Client: The target is a phage envelope protein from Flavobacterium branchiophilum: MFTLNQIIVAHQEVKSAADFPFLMQNLFNIGVKSFETFVANGQTIYTGVAGFQLKTAPLYEALLVNQTTDSQLFMSKLKDHQQQKTDFPTFCSDCAKTGIAKWEVCLEQWTCTYFDSQGHNVLIENIPN

The starting nanobody, numbered sequentially along its chain, is: QVQLQESGGGLVQAGGSLRLSCAASGRTLGDYVVGWFRQAPGTEREFVAAIQASSGSTYYADSVKGRFTISIDKAKNTVYLQMNSLKPEDTAVYYCAAISLNSAFSPTNYWGQGTQVTVSS

The two are predicted to dock like this:
């Protein structure tokens, strides 16, 4: 199956958000079907065929994810991040404050789904080409 | 904003050793996988080694396993590549990179300018 070395190599060509479709294709080509990023600790889990999984180590000590979801504020913060106005740590903080616990990118469907702390879908987006 | 400066390259005889340094400024490396890539003329850039700054977990290309060791000094915000048992095929420009593996929509990777390593036979 895929390795963390291959994940690192897939990321090396990314310079900006405009390269995200290339990253998704590169991950798909090495056998990744989806990945989930957890807001509480920054860990990402990559999932492949037959349930194969590879986990990154946590990036930080826990962020407290709000049990109440503010979906309108979340969408504003997401737009800011997509426009490169915030970096990854800031976006994770925004997610925690607005009640988003994780997101999942599906490489077969080209979607990103955002979940609250109870596992409810808050937003599903198609990833642009 | 992260700025990376490599140092420690040079000319060395086959079988010798070099230690490369990658000093980061601007922000701490804590959210990054910091790695070394190399490129010889006429070839594609090749992964060498990486360390996840938060955990200390290390990763190596098969071609350098057992010969190269990556480490981090968090207090100096600096990553090191100890290269032992150098071979002529290790000759390349070595680049340090800070790579975000979590790139939902705005990945930012940072690259150094490179340092030349030349291994004579």
């Amino acid at each position: 199956m895929f390795t963390l070395n291959q994940i690192i190599v897939a990321h090396q060509e990314v310079k900006s958000a405009a390269d995200f479709p290339f990253l998704m294709q590169n991950l798909f080509n090495i056998g990744v079907k989806s990945f989930e990023t957890f807001v509480a600790n920054g860990q990402t889990i990559y999932t492949g065929v037959a349930g194969f999984q590879l986990k990154t180590a946590p990036l930080y000590e826990a962020l407290l994810v709000n049990q109440t979801t503010d979906s309108q504020l979340f969408m504003s913060k997401l737009k800011d991040h997509q426009q490169q106005k915030t970096d990854f740590p800031t976006f994770c903080s925004d997610c925690a404050k607005t009640g988003i616990a994780k997101w999942e990118v599906c490489l077969e469907q080209w979607t990103c789904t955002y979940f609250d702390s109870q596992g409810h879908n808050v937003l599903i987006e198609n990833i642009p080409n | 904003q992260v700025q990376l400066q490599e140092s420690g390259g040079g000319l060395v005889q086959a079988g010798g050793s070099l230690r490369l340094s990658c000093a980061a400024s601007g922000r701490t490396l804590g959210d990054y996988v910091v790695g070394w890539f190399r490129q010889a003329p006429g070839t594609e850039r090749e992964f060498v080694a990486a360390i996840q700054a938060s955990s200390g977990s290390t990763y190596y290309a098969d071609s350098v396993k057992g010969r190269f060791t990556i480490s981090i000094d968090k207090a100096k915000n600096t990553v090191y590549l100890q290269m032992n048992s150098l071979k002529p095929e290790d000759t390349a420009v070595y680049y340090c990179a800070a790579i975000s593996l979590n790139s939902a929509f705005s990945p930012t990777n940072y690259w150094g300018q490179g340092t030349q390593v030349t291994v004579s036979s």

Where does it sit?

Consultant: Its framework covers the target helix around Ile8 and Gln12, CDR2 meets the target's Ala57 loop, and CDR3 reaches toward target Phe88 and Trp103. All structures and binding effects here are a model's presumably reasonable guesses, not measurements.

Client: What about Leu101→Asp, Asn102→Leu and Ala104→Ile in CDR3? Leu101 touches target Ile7, Ile8 and His11, Asn102 touches Phe88, and Ala104 touches Trp103.

Consultant: That variant is a much poorer predicted binder, with no reliable placement. Burying a charge against isoleucines is probably costly, though any of these edits could contribute.

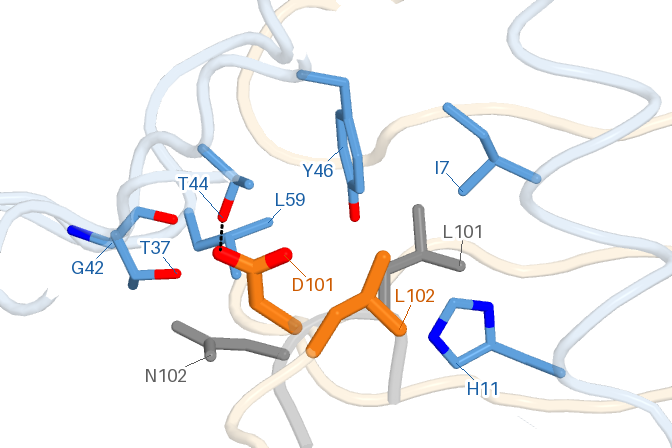
Leu101→Asp and Asn102→Leu near target Ile7, His11 and Tyr46, with old side chains gray, new ones orange and target residues blue. Here and below, any dashes link polar atoms that lie close in one sampled model; the text goes by what most predictions agree on, which may be fewer bonds.

Client: And Ser54→Asp, Asn102→Val and Phe105→Leu? Ser54 hydrogen-bonds to the target's Pro58 backbone, Asn102 meets Phe88, and Phe105 lies against Gln82, Cys112 and Ile127.

Consultant: They are predicted to weaken binding. The pose is too uncertain to show why.

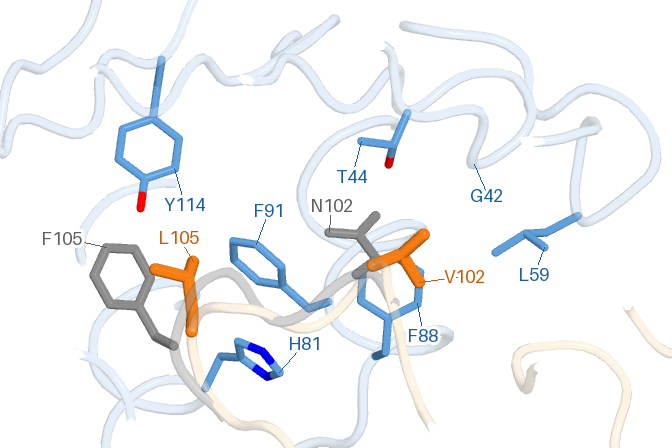
Phe105→Leu and Asn102→Val near target Thr44, His81 and Phe88.

Client: Ala104 rests on target Trp103. What does Ala104→Pro do?

Consultant: Predicted binding is essentially unchanged. Proline adds contact with target Phe20, but the parent sequence keeps alanine.

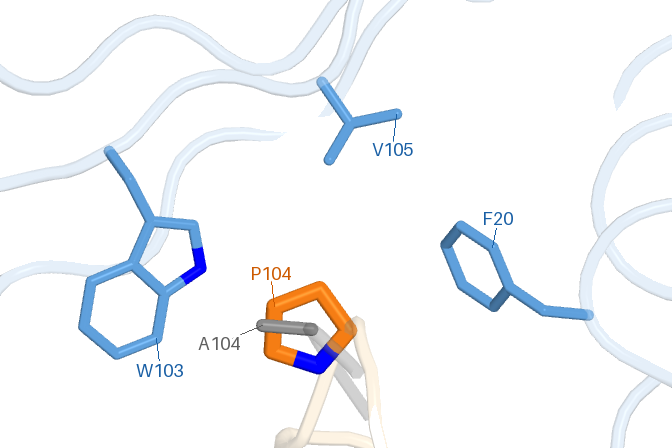
Ala104→Pro beside target Phe20 and Trp103.

Client: Take Ser55→Arg with Asn109→Phe. Ser55 grazes target Ala57, while Asn109 hydrogen-bonds to the backbone of His11 and Val14.

Consultant: The pair is predicted to weaken binding greatly, and no dependable pose emerges. Phenylalanine's side chain cannot make those bonds, a plausible cause, though arginine may share the blame.

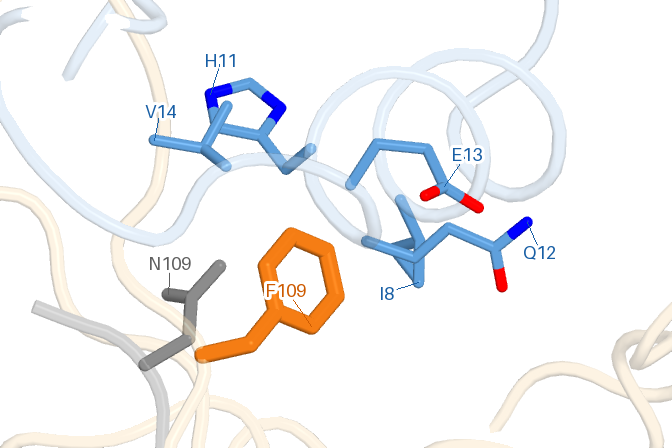
Asn109→Phe, laid onto the parent sequence's pose, near target His11 and Val14.

Client: What of Phe105→Tyr, where the ring contacts target Gln82, Cys112 and Ile127?

Consultant: It is an equally good predicted binder. Tyrosine hydrogen-bonds to target Gln82 and Glu125 without evident benefit, so phenylalanine stays.

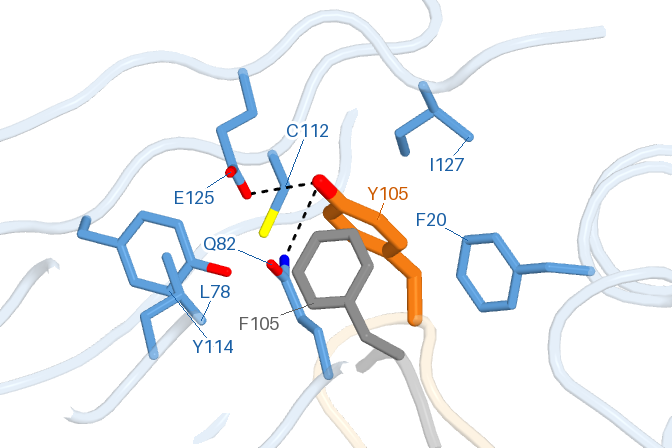
Phe105→Tyr among target Gln82, Glu125 and Ile127.

Client: How about Asp31→Tyr and Gln52→Glu? Asp31 in CDR1 skims target Leu59 and Pro89; Gln52 in CDR2 hydrogen-bonds to Ala57's backbone.

Consultant: This is a better predicted binder and becomes the parent sequence. Tyr31 settles against target Leu59, Phe88 and Pro89, and Glu52 keeps the bond. A ring likely suits that hydrophobic patch, although the edits are not separated.

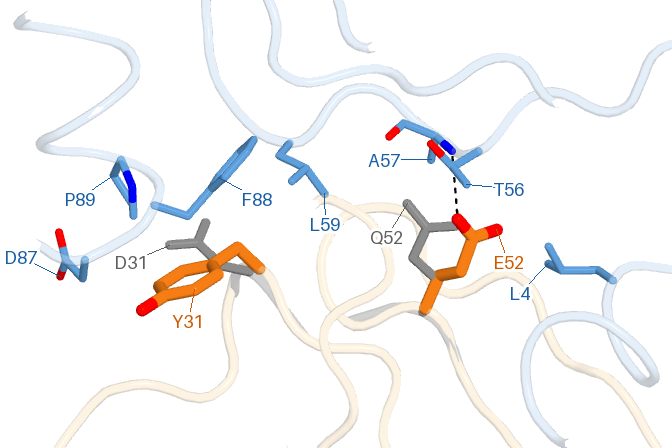
Gln52→Glu and Asp31→Tyr near target Ala57, Leu59, Phe88 and Pro89.

Client: Then Glu52→Leu with Ile99→Thr? Glu52 bonds to target Ala57, and CDR3's Ile99 leans on His11.

Consultant: Binding is predicted to weaken. Both still touch their partners, but leucine gives up the hydrogen bond, and binder Arg45 loses its salt bridge to target Glu13. Either loss might matter.

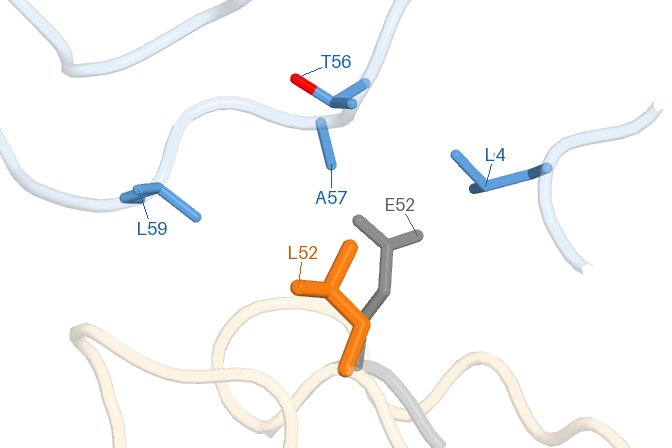
Glu52→Leu near target Leu4 and Ala57.

Client: What does Ala104→Pro do in this parent sequence, where alanine still touches target Trp103?

Consultant: Here it is predicted to strengthen binding, and it is kept. Proline nestles among target Phe91, Trp103 and Tyr114, and may stiffen the loop. Since it made no difference earlier, its value apparently depends on the binder's other residues.

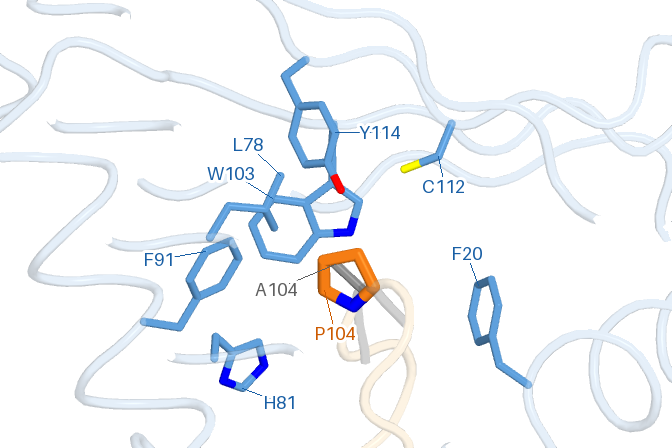
Ala104→Pro among target Phe91, Trp103 and Tyr114.

Client: Consider Gly30→Asn and Asn102→Gly. Gly30 brushes target Leu59. Asn102 now contacts Phe35 and hydrogen-bonds to His11, Thr44, Tyr46 and Trp103.

Consultant: The variant is a better predicted binder, so both edits carry forward. Asn30 remains peripheral, while Gly102's backbone bonds to target Thr37, Tyr46 and Trp103. Glycine may let the loop fit closely against the target's strands, consistent with the setbacks involving leucine and valine here, though none isolates this position.

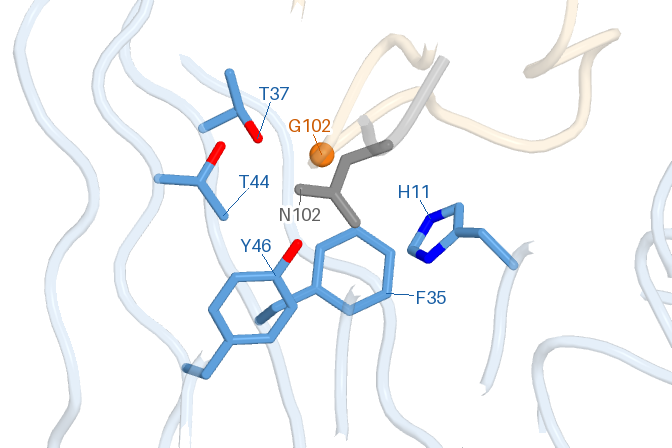
Asn102→Gly near target Thr37, Thr44 and Tyr46.

Client: And Ser55→Gly with Ile99→Leu? Ser55 hardly reaches target Ala57, and Ile99 sits on His11.

Consultant: Predicted binding holds level, and the parent sequence stands. Gly55 stays marginal and Leu99 only grazes target Ile8, suggesting some tolerance at both positions.

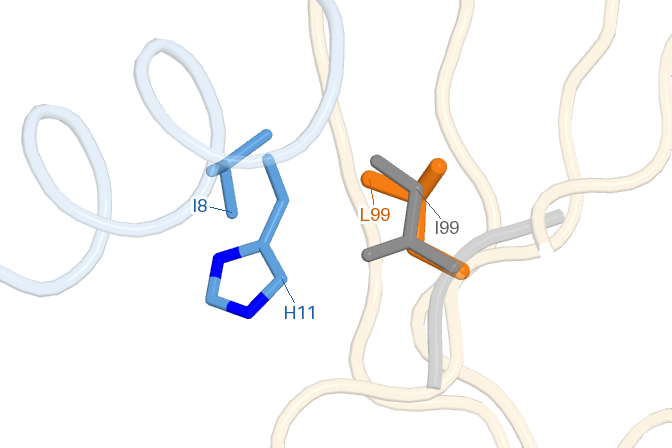
Ile99→Leu near target Ile8 and His11.

Client: What about Tyr59→Thr and Ser103→Val? Tyr59 covers target Leu4 and Ile8; Ser103 lightly touches Phe88 and neighboring aromatics.

Consultant: There is no real predicted change, so neither is kept. Thr59 meets target Asn5, and Val103 meets His81 and Phe88, perhaps trading one set of contacts for another.

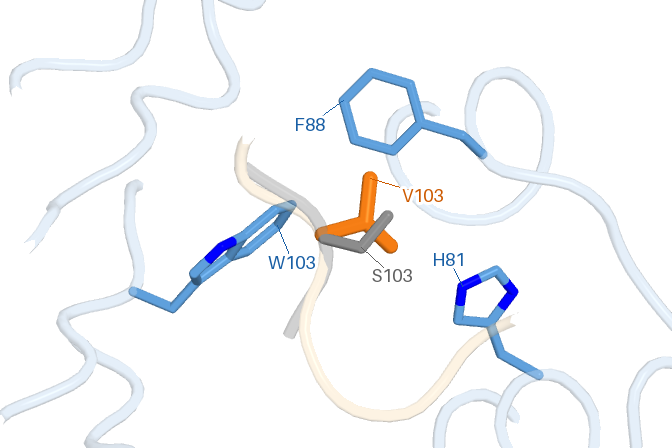
Ser103→Val near target His81, Phe88 and Trp103.

Client: How do Ser100→Gln, Phe105→Arg and Thr108→Lys fare? Ser100 touches target Phe88, Phe105 lies on Phe20, Ile127 and Pro128, and Thr108 contacts His11, Val14 and Phe20.

Consultant: Together they are predicted to strengthen binding, giving a new parent sequence. Gln100 stays on target Phe88, and Lys108 barely reaches Gln84. Arg105 lies along Phe20, Cys112 and Ile127 and forms a salt bridge with Glu125. A long chain with a positive tip plausibly suits this hydrophobic patch with an acidic edge, but the credit is shared.

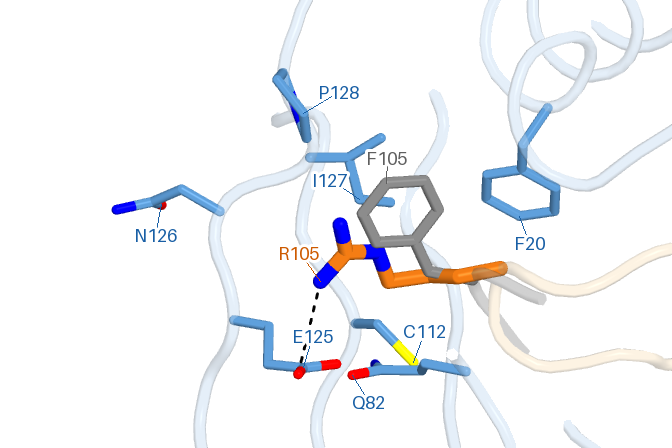
Phe105→Arg among target Phe20, Glu125 and Ile127.

Client: Suppose Tyr31→Asp, Ser54→Asp and Ile99→Leu. Tyr31 contacts target Tyr60 and Pro89, Ser54 bonds to Pro58, and Ile99 touches His11.

Consultant: That makes a far poorer predicted binder. Asp31 keeps only Pro89, Asp54 loses the bond, and binder Arg27 lets go of target Pro89 and Thr90. Leu99 was tolerated before, so the aspartates are likelier causes.

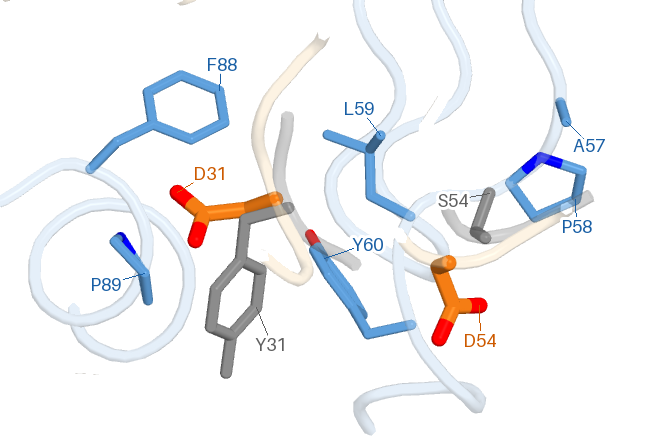
Tyr31→Asp and Ser54→Asp near target Pro58, Tyr60 and Pro89.

Client: And Tyr31→Arg with Ser103→Val? Tyr31 rests on target Tyr60 and Pro89, while Ser103 skims Phe88.

Consultant: The prediction is weaker binding. Arg31 retains both partners, and Val103 meets Phe88. As valine was tolerated earlier, position 31 may prefer a ring to either charge, though the contacts scarcely show it.

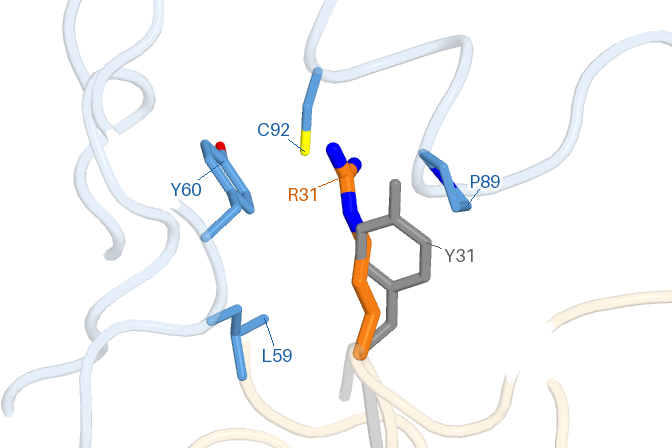
Tyr31→Arg near target Tyr60 and Pro89.

Client: Glu52 touches target Leu4 and bonds to Ala57's backbone. What about Glu52→Asp?

Consultant: It is a poorer predicted binder. Aspartate loses Leu4 and the hydrogen bond. With the charge unchanged, reach seems to matter: glutamine and glutamate both make this bond.

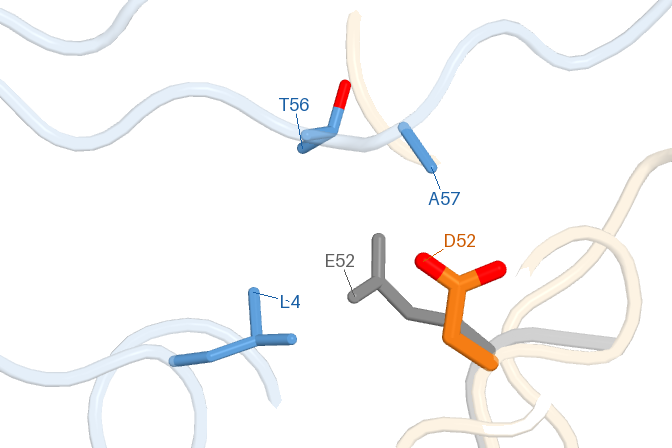
Glu52→Asp near target Leu4 and Ala57.

Client: What happens with Ile99→Lys and Arg105→Gln? Ile99 contacts target His11, and Arg105 pairs with Glu125.

Consultant: These edits are predicted to weaken binding. Lys99 still touches His11, while Gln105 shifts toward target His81, Phe91 and Tyr114. The lost salt bridge may be responsible, as may the new charge at 99.

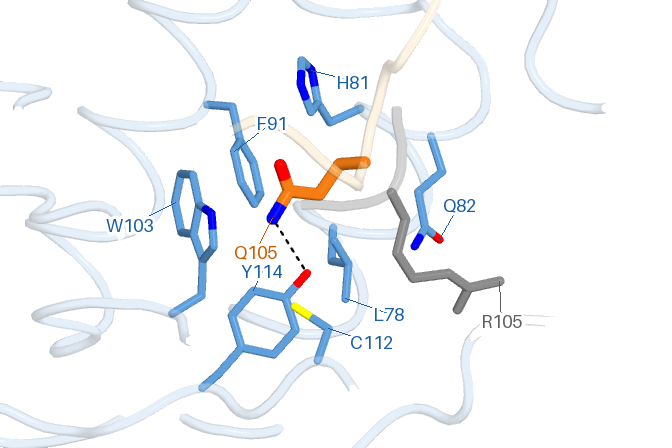
Arg105→Gln near target His81, Phe91 and Tyr114.

Client: And Arg27→His with Gln100→Tyr? CDR1's Arg27 forms a salt bridge with target Asp87 and contacts Pro89 and Thr90; Gln100 rests on Phe88.

Consultant: A poorer predicted binder results. Tyr100 keeps Phe88, but His27 manages only a hydrogen bond to Asp87. Arginine's length and charge are probably missed.

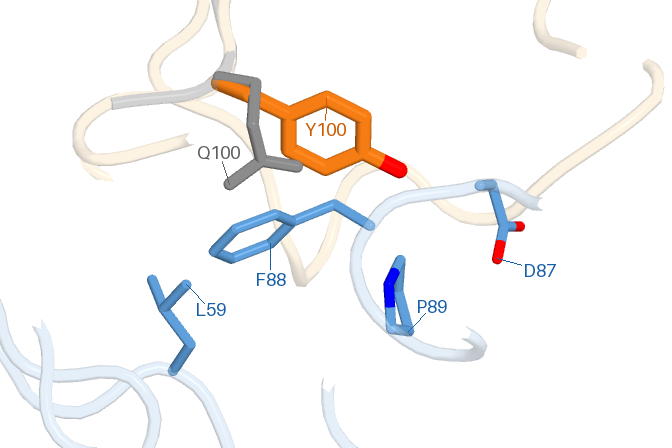
Gln100→Tyr near target Asp87, Phe88 and Pro89.

Client: What about Asn30→Leu and Pro104→Arg? Asn30 grazes target Leu59, and Pro104 sits among Phe91, Trp103 and Tyr114.

Consultant: They are predicted to weaken binding. Leu30 stays peripheral. Arg104 leaves the aromatic pocket for a salt bridge with target Glu125, Arg105's partner in the parent sequence, which apparently does not compensate.

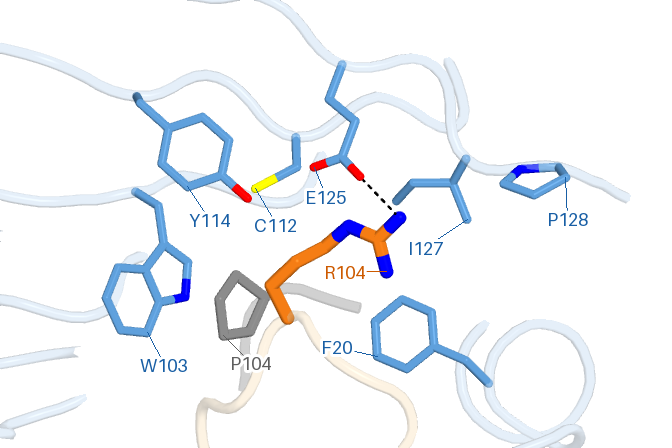
Pro104→Arg near target Trp103, Tyr114 and Glu125.

Client: Which design is best overall?

Consultant: The one carrying Gly30→Asn, Asp31→Tyr, Ser100→Gln, Asn102→Gly, Ala104→Pro, Phe105→Arg, Thr108→Lys and Gln52→Glu. It is a far better predicted binder than the start, with a confidently modelled interface: QVQLQESGGGLVQAGGSLRLSCAASGRTLNYYVVGWFRQAPGTEREFVAAIEASSGSTYYADSVKGRFTISIDKAKNTVYLQMNSLKPEDTAVYYCAAIQLGSPRSPKNYWGQGTQVTVSS

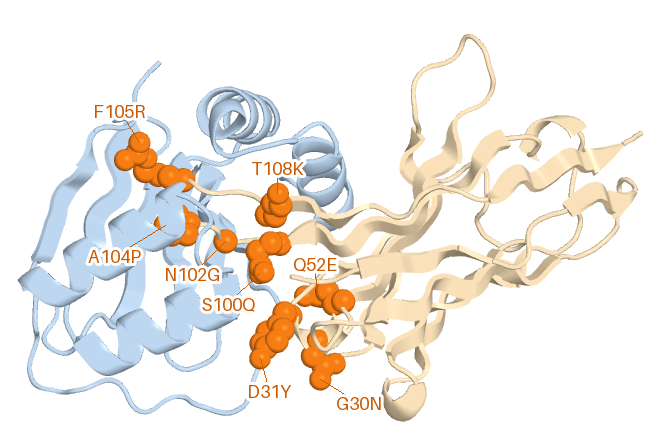
The final complex, with the target pale blue, the binder pale orange and side chains that differ from the start as orange spheres.

Client: So what does this target want from a binder?

Consultant: In CDR3, the predictions favor hydrophobic Leu101 against target Ile7 and His11, glycine at 102 for backbone bonds, compact proline at 104 in the aromatic pocket, arginine at 105 reaching Glu125, and Asn109 bonding to the target backbone.

Elsewhere they favor arginine at 27 by target Asp87, an aromatic ring at 31 on Tyr60 and Pro89, a long polar side chain at 52 for Ala57, and serine at 54 for Pro58. The binder's Phe37, Phe47 and Trp111, never varied, cover the target helix around Gln12.

They disfavor shortening residue 52 and, less certainly because those edits came in groups, charge at 31 or 101, aspartate at 54, branched hydrophobic residues at 102, arginine at 104 and a ring at 109.